Researcher: An exposed alanine near the end of a helix marks this site on the ribonuclease VapC, with acidic residues off to one side. The binder is a 71-residue minibinder.

The target sequence is MIIDTSAIMAIINDEPEADAFATLVAGSAVTRISAATLVETSIVIDRSLPPGTHERLDALLDGSAIEVEAVTAEHAHLARTAHRRYGRGSGHAARLNFGDCFSYALAKATGEPLLYKGDDFGHTDIRSALE

The starting design is MTEEILVAEMKIYEKRLAKIRAKKRAAKEAGDPGQYEFLRADIEEILREMKATQRELAAVRKRKRRRRRRR

How does the binder sit?

Modeller: Its first helix faces the target's Asp14, Asp19 and Thr23, while its second crosses that alanine, Ala26, and the following loop. All structures and outcomes here are computed predictions, untested by experiment.

Researcher: The first step changes binder Arg40 to Met. The arginine hydrogen-bonds to the backbone of target Ile11 and Ile12 and lies against target Arg56. What happens?

Modeller: The modelled interaction gets stronger, making this the current lead. Met40 has no lasting target contact, and binder Glu37 and Glu44 lose their salt bridges to Arg56, but binder Lys28 gains one with target Asp14. Separating two positive charges probably outweighs the losses.

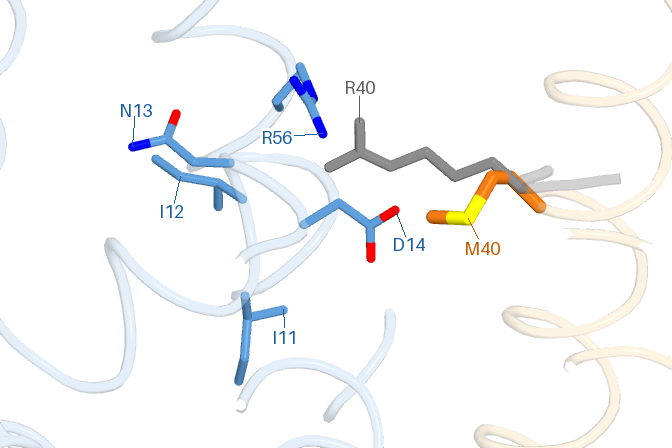
Arg40 to Met near target Ile11, Ile12 and Arg56, with the old side chain gray, the new one orange and target residues blue. Throughout, dashed lines are the polar contacts of just the one model drawn; the text follows the consensus of the predictions, so the two can differ.

Researcher: What about binder Leu17 to Ser with Lys51 to Val? Leu17 grazes target Thr23. Lys51 rests on target Ala26 and Ser28, hydrogen-bonding to Thr31 and the backbone of Val25 and Ser28.

Modeller: The pair comes out far behind in the prediction, with no reliable binding arrangement. Either replacement could be responsible.

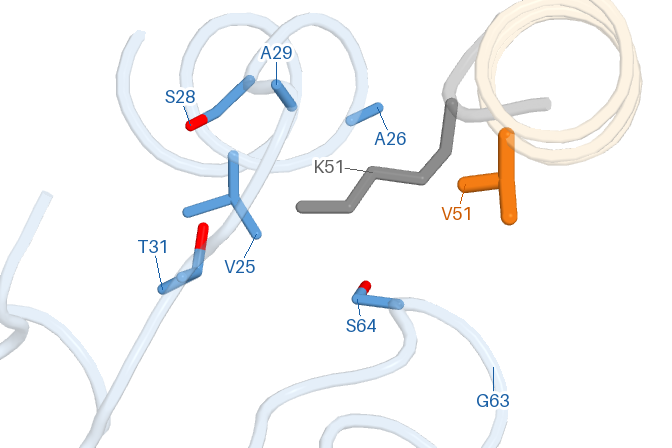
Lys51 to Val near target Val25, Ala26, Ser28 and Thr31.

Researcher: And binder Lys51 to Tyr alone, starting from those same contacts?

Modeller: That is predicted to destabilize the complex severely, leaving the binder's placement uncertain. A broad, rigid ring may not fit where the slender lysine approaches the target backbone.

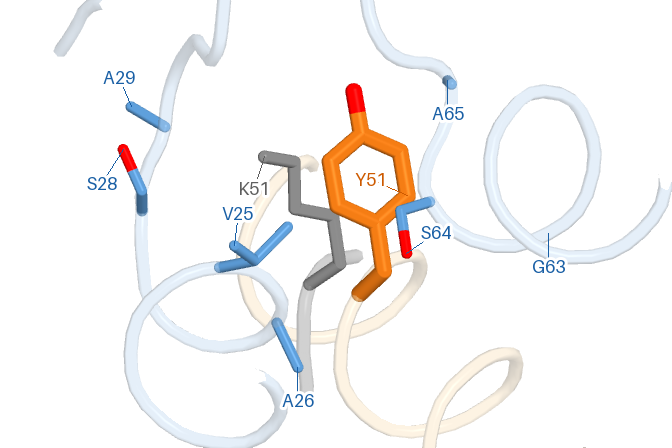
Lys51 to Tyr near target Val25, Ala26 and Ser28.

Researcher: Binder Leu47 sits against target Ala22 and Ala26. How does Leu47 to Met fare?

Modeller: The modelled interaction gets much weaker, and no convincing complex forms. Methionine is also hydrophobic, so leucine's compact, branched shape seems to matter against these small alanines.

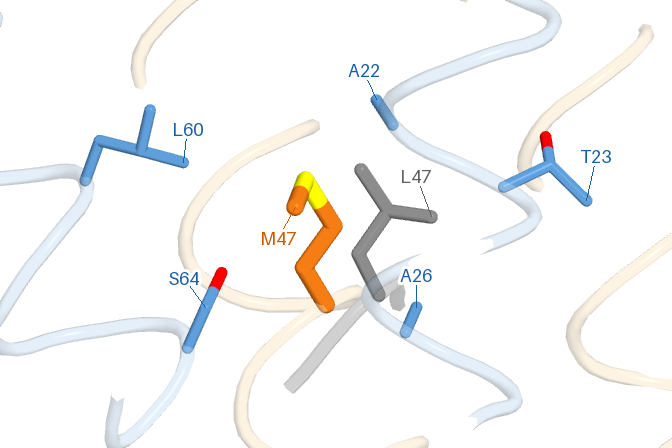
Leu47 to Met near target Ala22 and Ala26.

Researcher: Next is binder Arg21 to Tyr. The arginine leans on target Asp19, forms a salt bridge with it, and hydrogen-bonds to its backbone and to Thr23.

Modeller: This is predicted to stabilize the complex and joins Met40 in the current lead. Tyr21 keeps the packing and hydrogen bonds without the salt bridge, and binder Lys28 adds a hydrogen bond to the backbone of target Asp14. The stiffer ring may hold these contacts with less loss of flexibility.

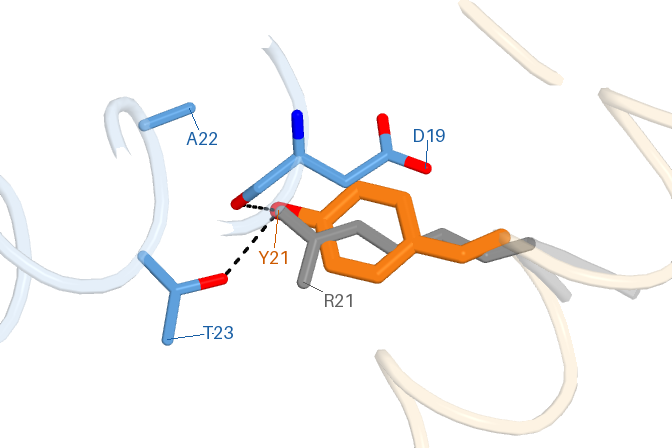
Arg21 to Tyr near target Asp19 and Thr23.

Researcher: What of binder Ile12 to Ala with Glu44 to Phe? Neither now touches the target consistently.

Modeller: Together they are predicted to be harmless, with no gain, so the lead stands. Neither new side chain engages the target, which probably explains it.

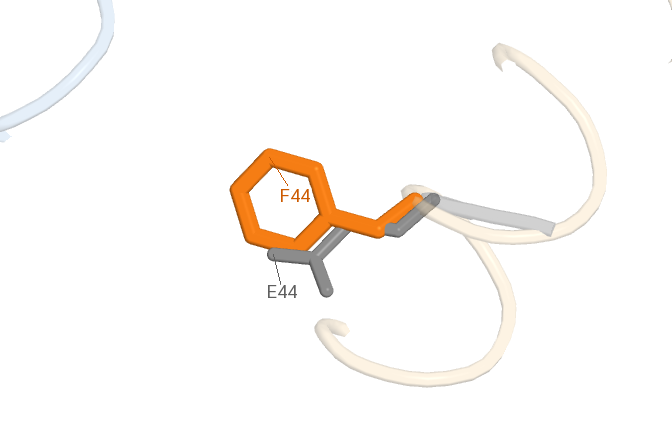
Glu44 to Phe, with no target residue close enough to draw.

Researcher: Binder Arg55 lies on target Ala29 and hydrogen-bonds to its backbone. What does Arg55 to Gln do?

Modeller: It comes out level in the prediction and is not kept. Glutamine retains the packing without the hydrogen bond, suggesting that bond contributes little.

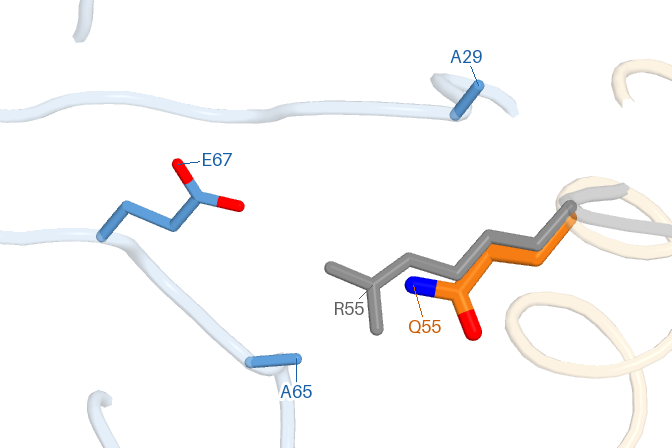
Arg55 to Gln near target Ala29, Ala65 and Glu67.

Researcher: And binder Arg25 to His, where the arginine forms a salt bridge with target Asp19?

Modeller: The modelled interaction is essentially unchanged, so arginine stays. Histidine makes no persistent contact. The bridge appears dispensable, perhaps because binder Lys24 also pairs with Asp19.

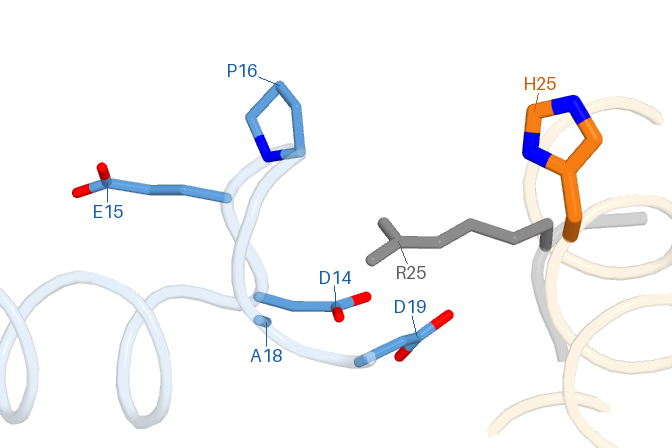
Arg25 to His near target Asp14, Glu15 and Asp19.

Researcher: Now binder Met10 to Leu with Met50 to Ile. Met10 brushes target Gly27, and Met50 covers Ala26.

Modeller: The combination is predicted to be harmful. Ile50 still meets Ala26, but Leu10 loses touch with the target, and binder Gln54 comes away from target Ser28 and Ala29. Branched side chains may fit less well here, though neither replacement can be singled out.

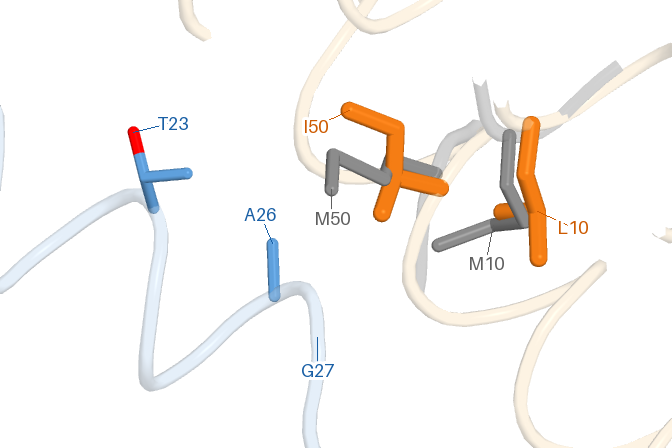
Met50 to Ile and Met10 to Leu near target Thr23, Ala26 and Gly27.

Researcher: Does binder Arg55 to Lys alter things, given the arginine's packing and hydrogen bond at target Ala29?

Modeller: It is predicted to be neutral, and the lead is unchanged. Lysine only skims target Ala29 and Ala65, so this edge position looks tolerant.

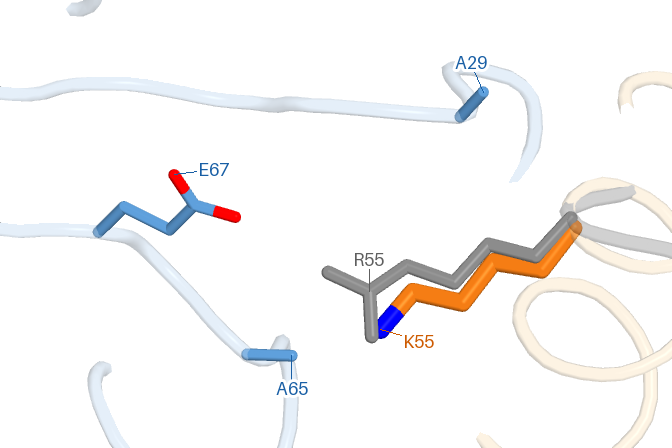
Arg55 to Lys near target Ala29 and Ala65.

Researcher: Then binder Lys28 to Gly. The lysine has a salt bridge to target Asp14 and a hydrogen bond to its backbone.

Modeller: The modelled interaction gets weaker. Glycine offers neither contact and also tends to loosen helices, so both effects may contribute.

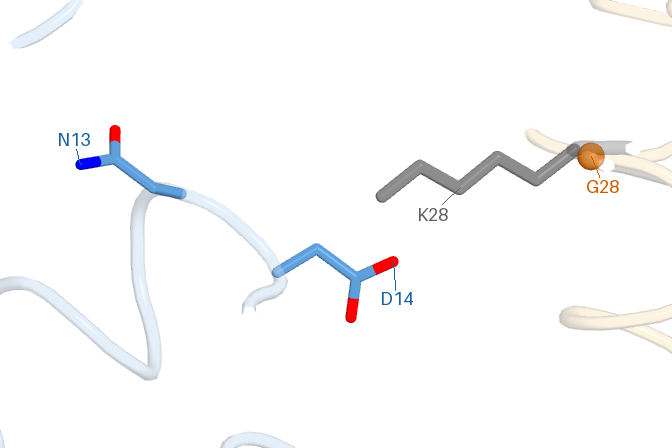
Lys28 to Gly near target Asn13 and Asp14.

Researcher: How about binder Leu17 to His, where leucine only grazes target Thr23?

Modeller: The prediction puts it far behind, without a dependable docking position. So faint a contact doesn't explain that. Leucine may support the binder's own helix packing, which could also account for the earlier pair containing Ser17.

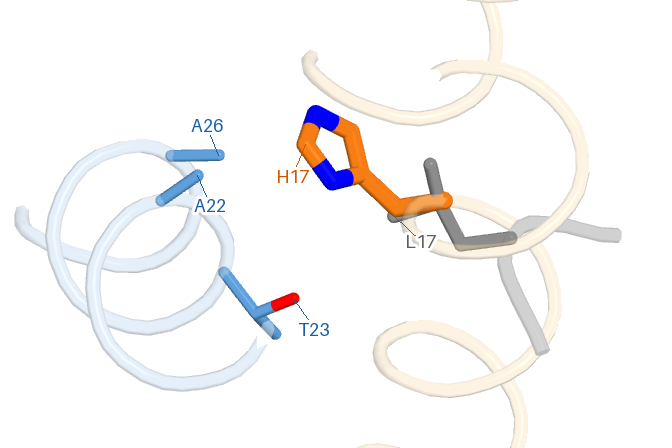
Leu17 to His near target Ala22, Thr23 and Ala26.

Researcher: The next step is binder Lys51 to Trp, at the residue that rests on target Ala26 and hydrogen-bonds to Val25, Ser28 and Thr31.

Modeller: It is predicted to be very harmful. Tryptophan lies against target Ala26, Gly63 and Ser64 without those hydrogen bonds. As with tyrosine, the ring is probably too bulky for a good fit.

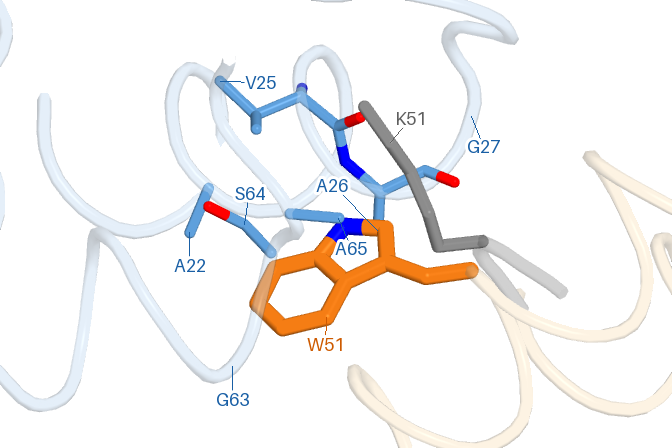
Lys51 to Trp near target Ala26, Gly63 and Ser64.

Researcher: And binder Lys51 to Ile, from the same starting contacts?

Modeller: That comes out about even in the prediction, and lysine stays. Isoleucine nestles against target Ala26 and Ser64. Binder Lys24 gains packing on target Asp14, while binder Leu47 loses it on Ala26. Apparently a moderately sized nonpolar side chain can compensate for the missing hydrogen bonds.

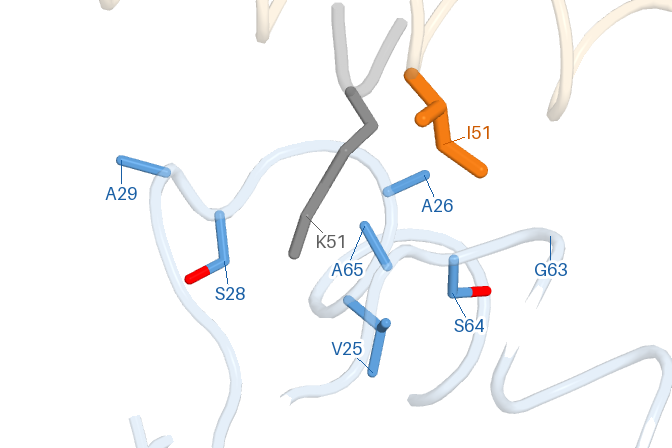
Lys51 to Ile near target Ala26 and Ser64.

Researcher: What about binder Leu47 to Lys, over target Ala22 and Ala26?

Modeller: This is predicted to destabilize the complex greatly, and the binder finds no clear seat. Like methionine, lysine lacks leucine's branching, and it also brings charge to a nonpolar patch.

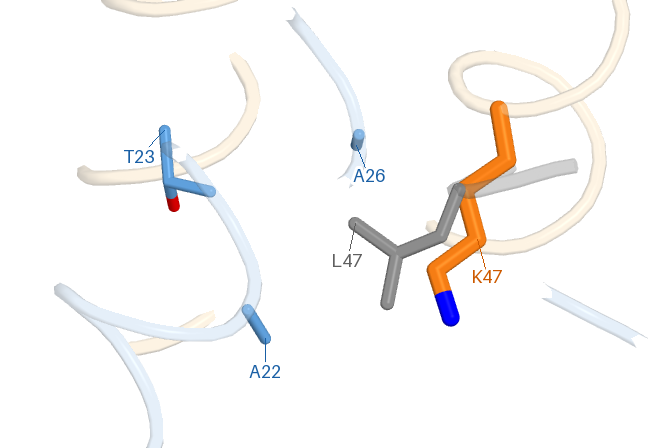
Leu47 to Lys near target Ala22 and Ala26.

Researcher: Take binder Arg25 to Val, again at the salt bridge with target Asp19.

Modeller: The modelled interaction gets much weaker. Valine makes no lasting contact, and the binder shifts position. Histidine also lost the bridge, so the contacts don't explain this. Valine's poor suitability for helices is one possibility.

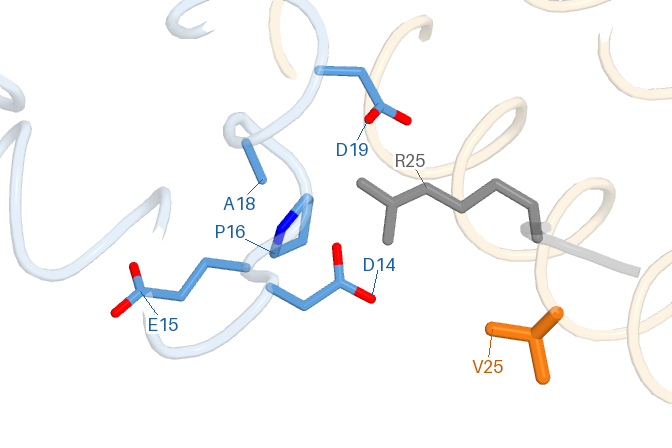
Arg25 to Val near target Asp14, Glu15 and Asp19.

Researcher: Next, binder Tyr21 to Lys with Arg48 to Tyr. Tyr21 packs and hydrogen-bonds along target Asp19 and Thr23, while Arg48 just reaches target Gly63.

Modeller: They come out far behind in the prediction, with no trustworthy arrangement. Lysine may not reproduce the contacts that arginine and tyrosine make at 21, or the ring at 48 may crowd the interface. This step cannot separate the two.

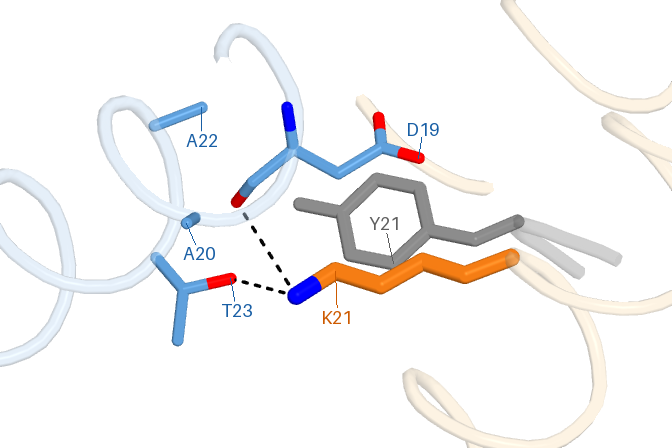
Tyr21 to Lys near target Asp19 and Thr23.

Researcher: And binder Arg48 to Ala with Gln54 to Ser? Arg48 has that faint contact with target Gly63, and Gln54 lies along target Gly27, Ser28 and Ala29.

Modeller: The pair is predicted to be helpful and enters the current lead. Ala48 makes no steady contact, while Ser54 touches Gly27 and hydrogen-bonds to the backbone of Ala26 and Ser28. Binder Met50 gains packing on target Thr23, and binder Lys51 forms a backbone-to-backbone hydrogen bond with Ala26. Smaller side chains may let the helix settle closer, though the credit belongs to the pair.

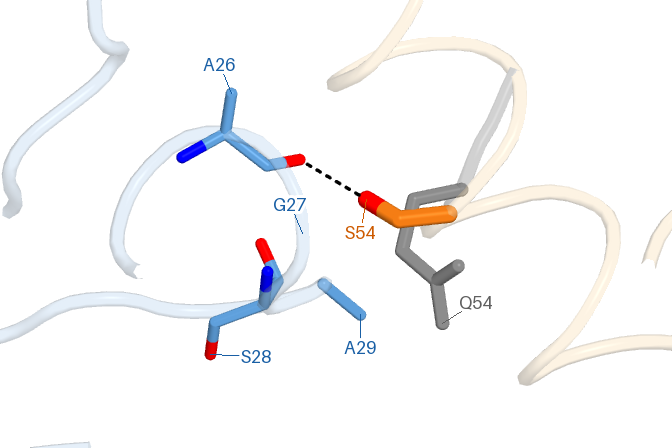
Gln54 to Ser near target Ala26, Gly27 and Ser28.

Researcher: What does binder Asp42 to Tyr do? The aspartate has no regular contact with the target.

Modeller: It makes no appreciable difference to the prediction and is not kept. Tyrosine likewise stays clear of the target.

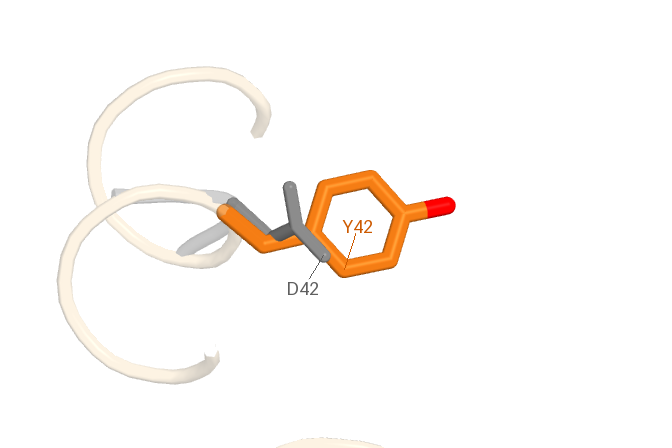
Asp42 to Tyr, with no target residue close enough to draw.

Researcher: Which design is best overall?

Modeller: The one carrying Arg21 to Tyr, Arg40 to Met, Arg48 to Ala and Gln54 to Ser. It comes out far ahead of the start in the prediction, with a confidently modelled interface.

Its sequence is MTEEILVAEMKIYEKRLAKIYAKKRAAKEAGDPGQYEFLMADIEEILAEMKATSRELAAVRKRKRRRRRRR

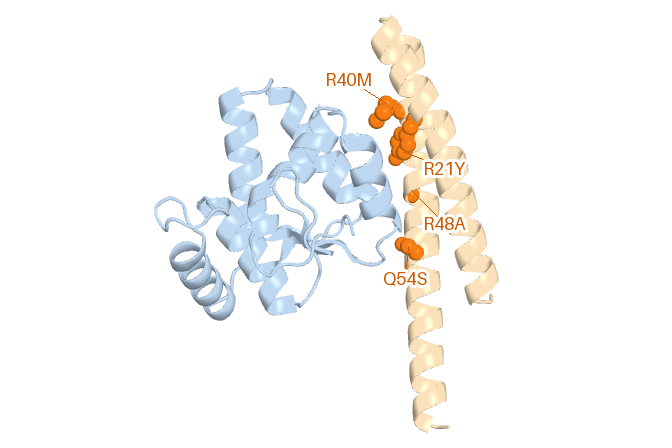
The final complex, with the target pale blue, the binder pale orange and side chains that differ from the start as orange spheres.

Researcher: So what does this target want from a binder?

Modeller: The predictions favor close nonpolar packing around target Ala22 and Ala26, supplied by binder Leu47 and Met50, with lysine or isoleucine at binder position 51. They favor a small Ser54 bonding to the target backbone, together with Ala48. On the acidic side, they favor binder Tyr21 along target Asp19 and Thr23, with binder Lys24, Arg25 and Lys28 facing the aspartates, although histidine is tolerated at 25. Binder Leu17 is worth keeping despite its slight contact, while position 55 accepts glutamine or lysine.

They disfavor arginine at binder position 40 beside target Arg56, aromatic rings at 51, methionine or lysine at 47, histidine at 17, valine at 25 and glycine at 28.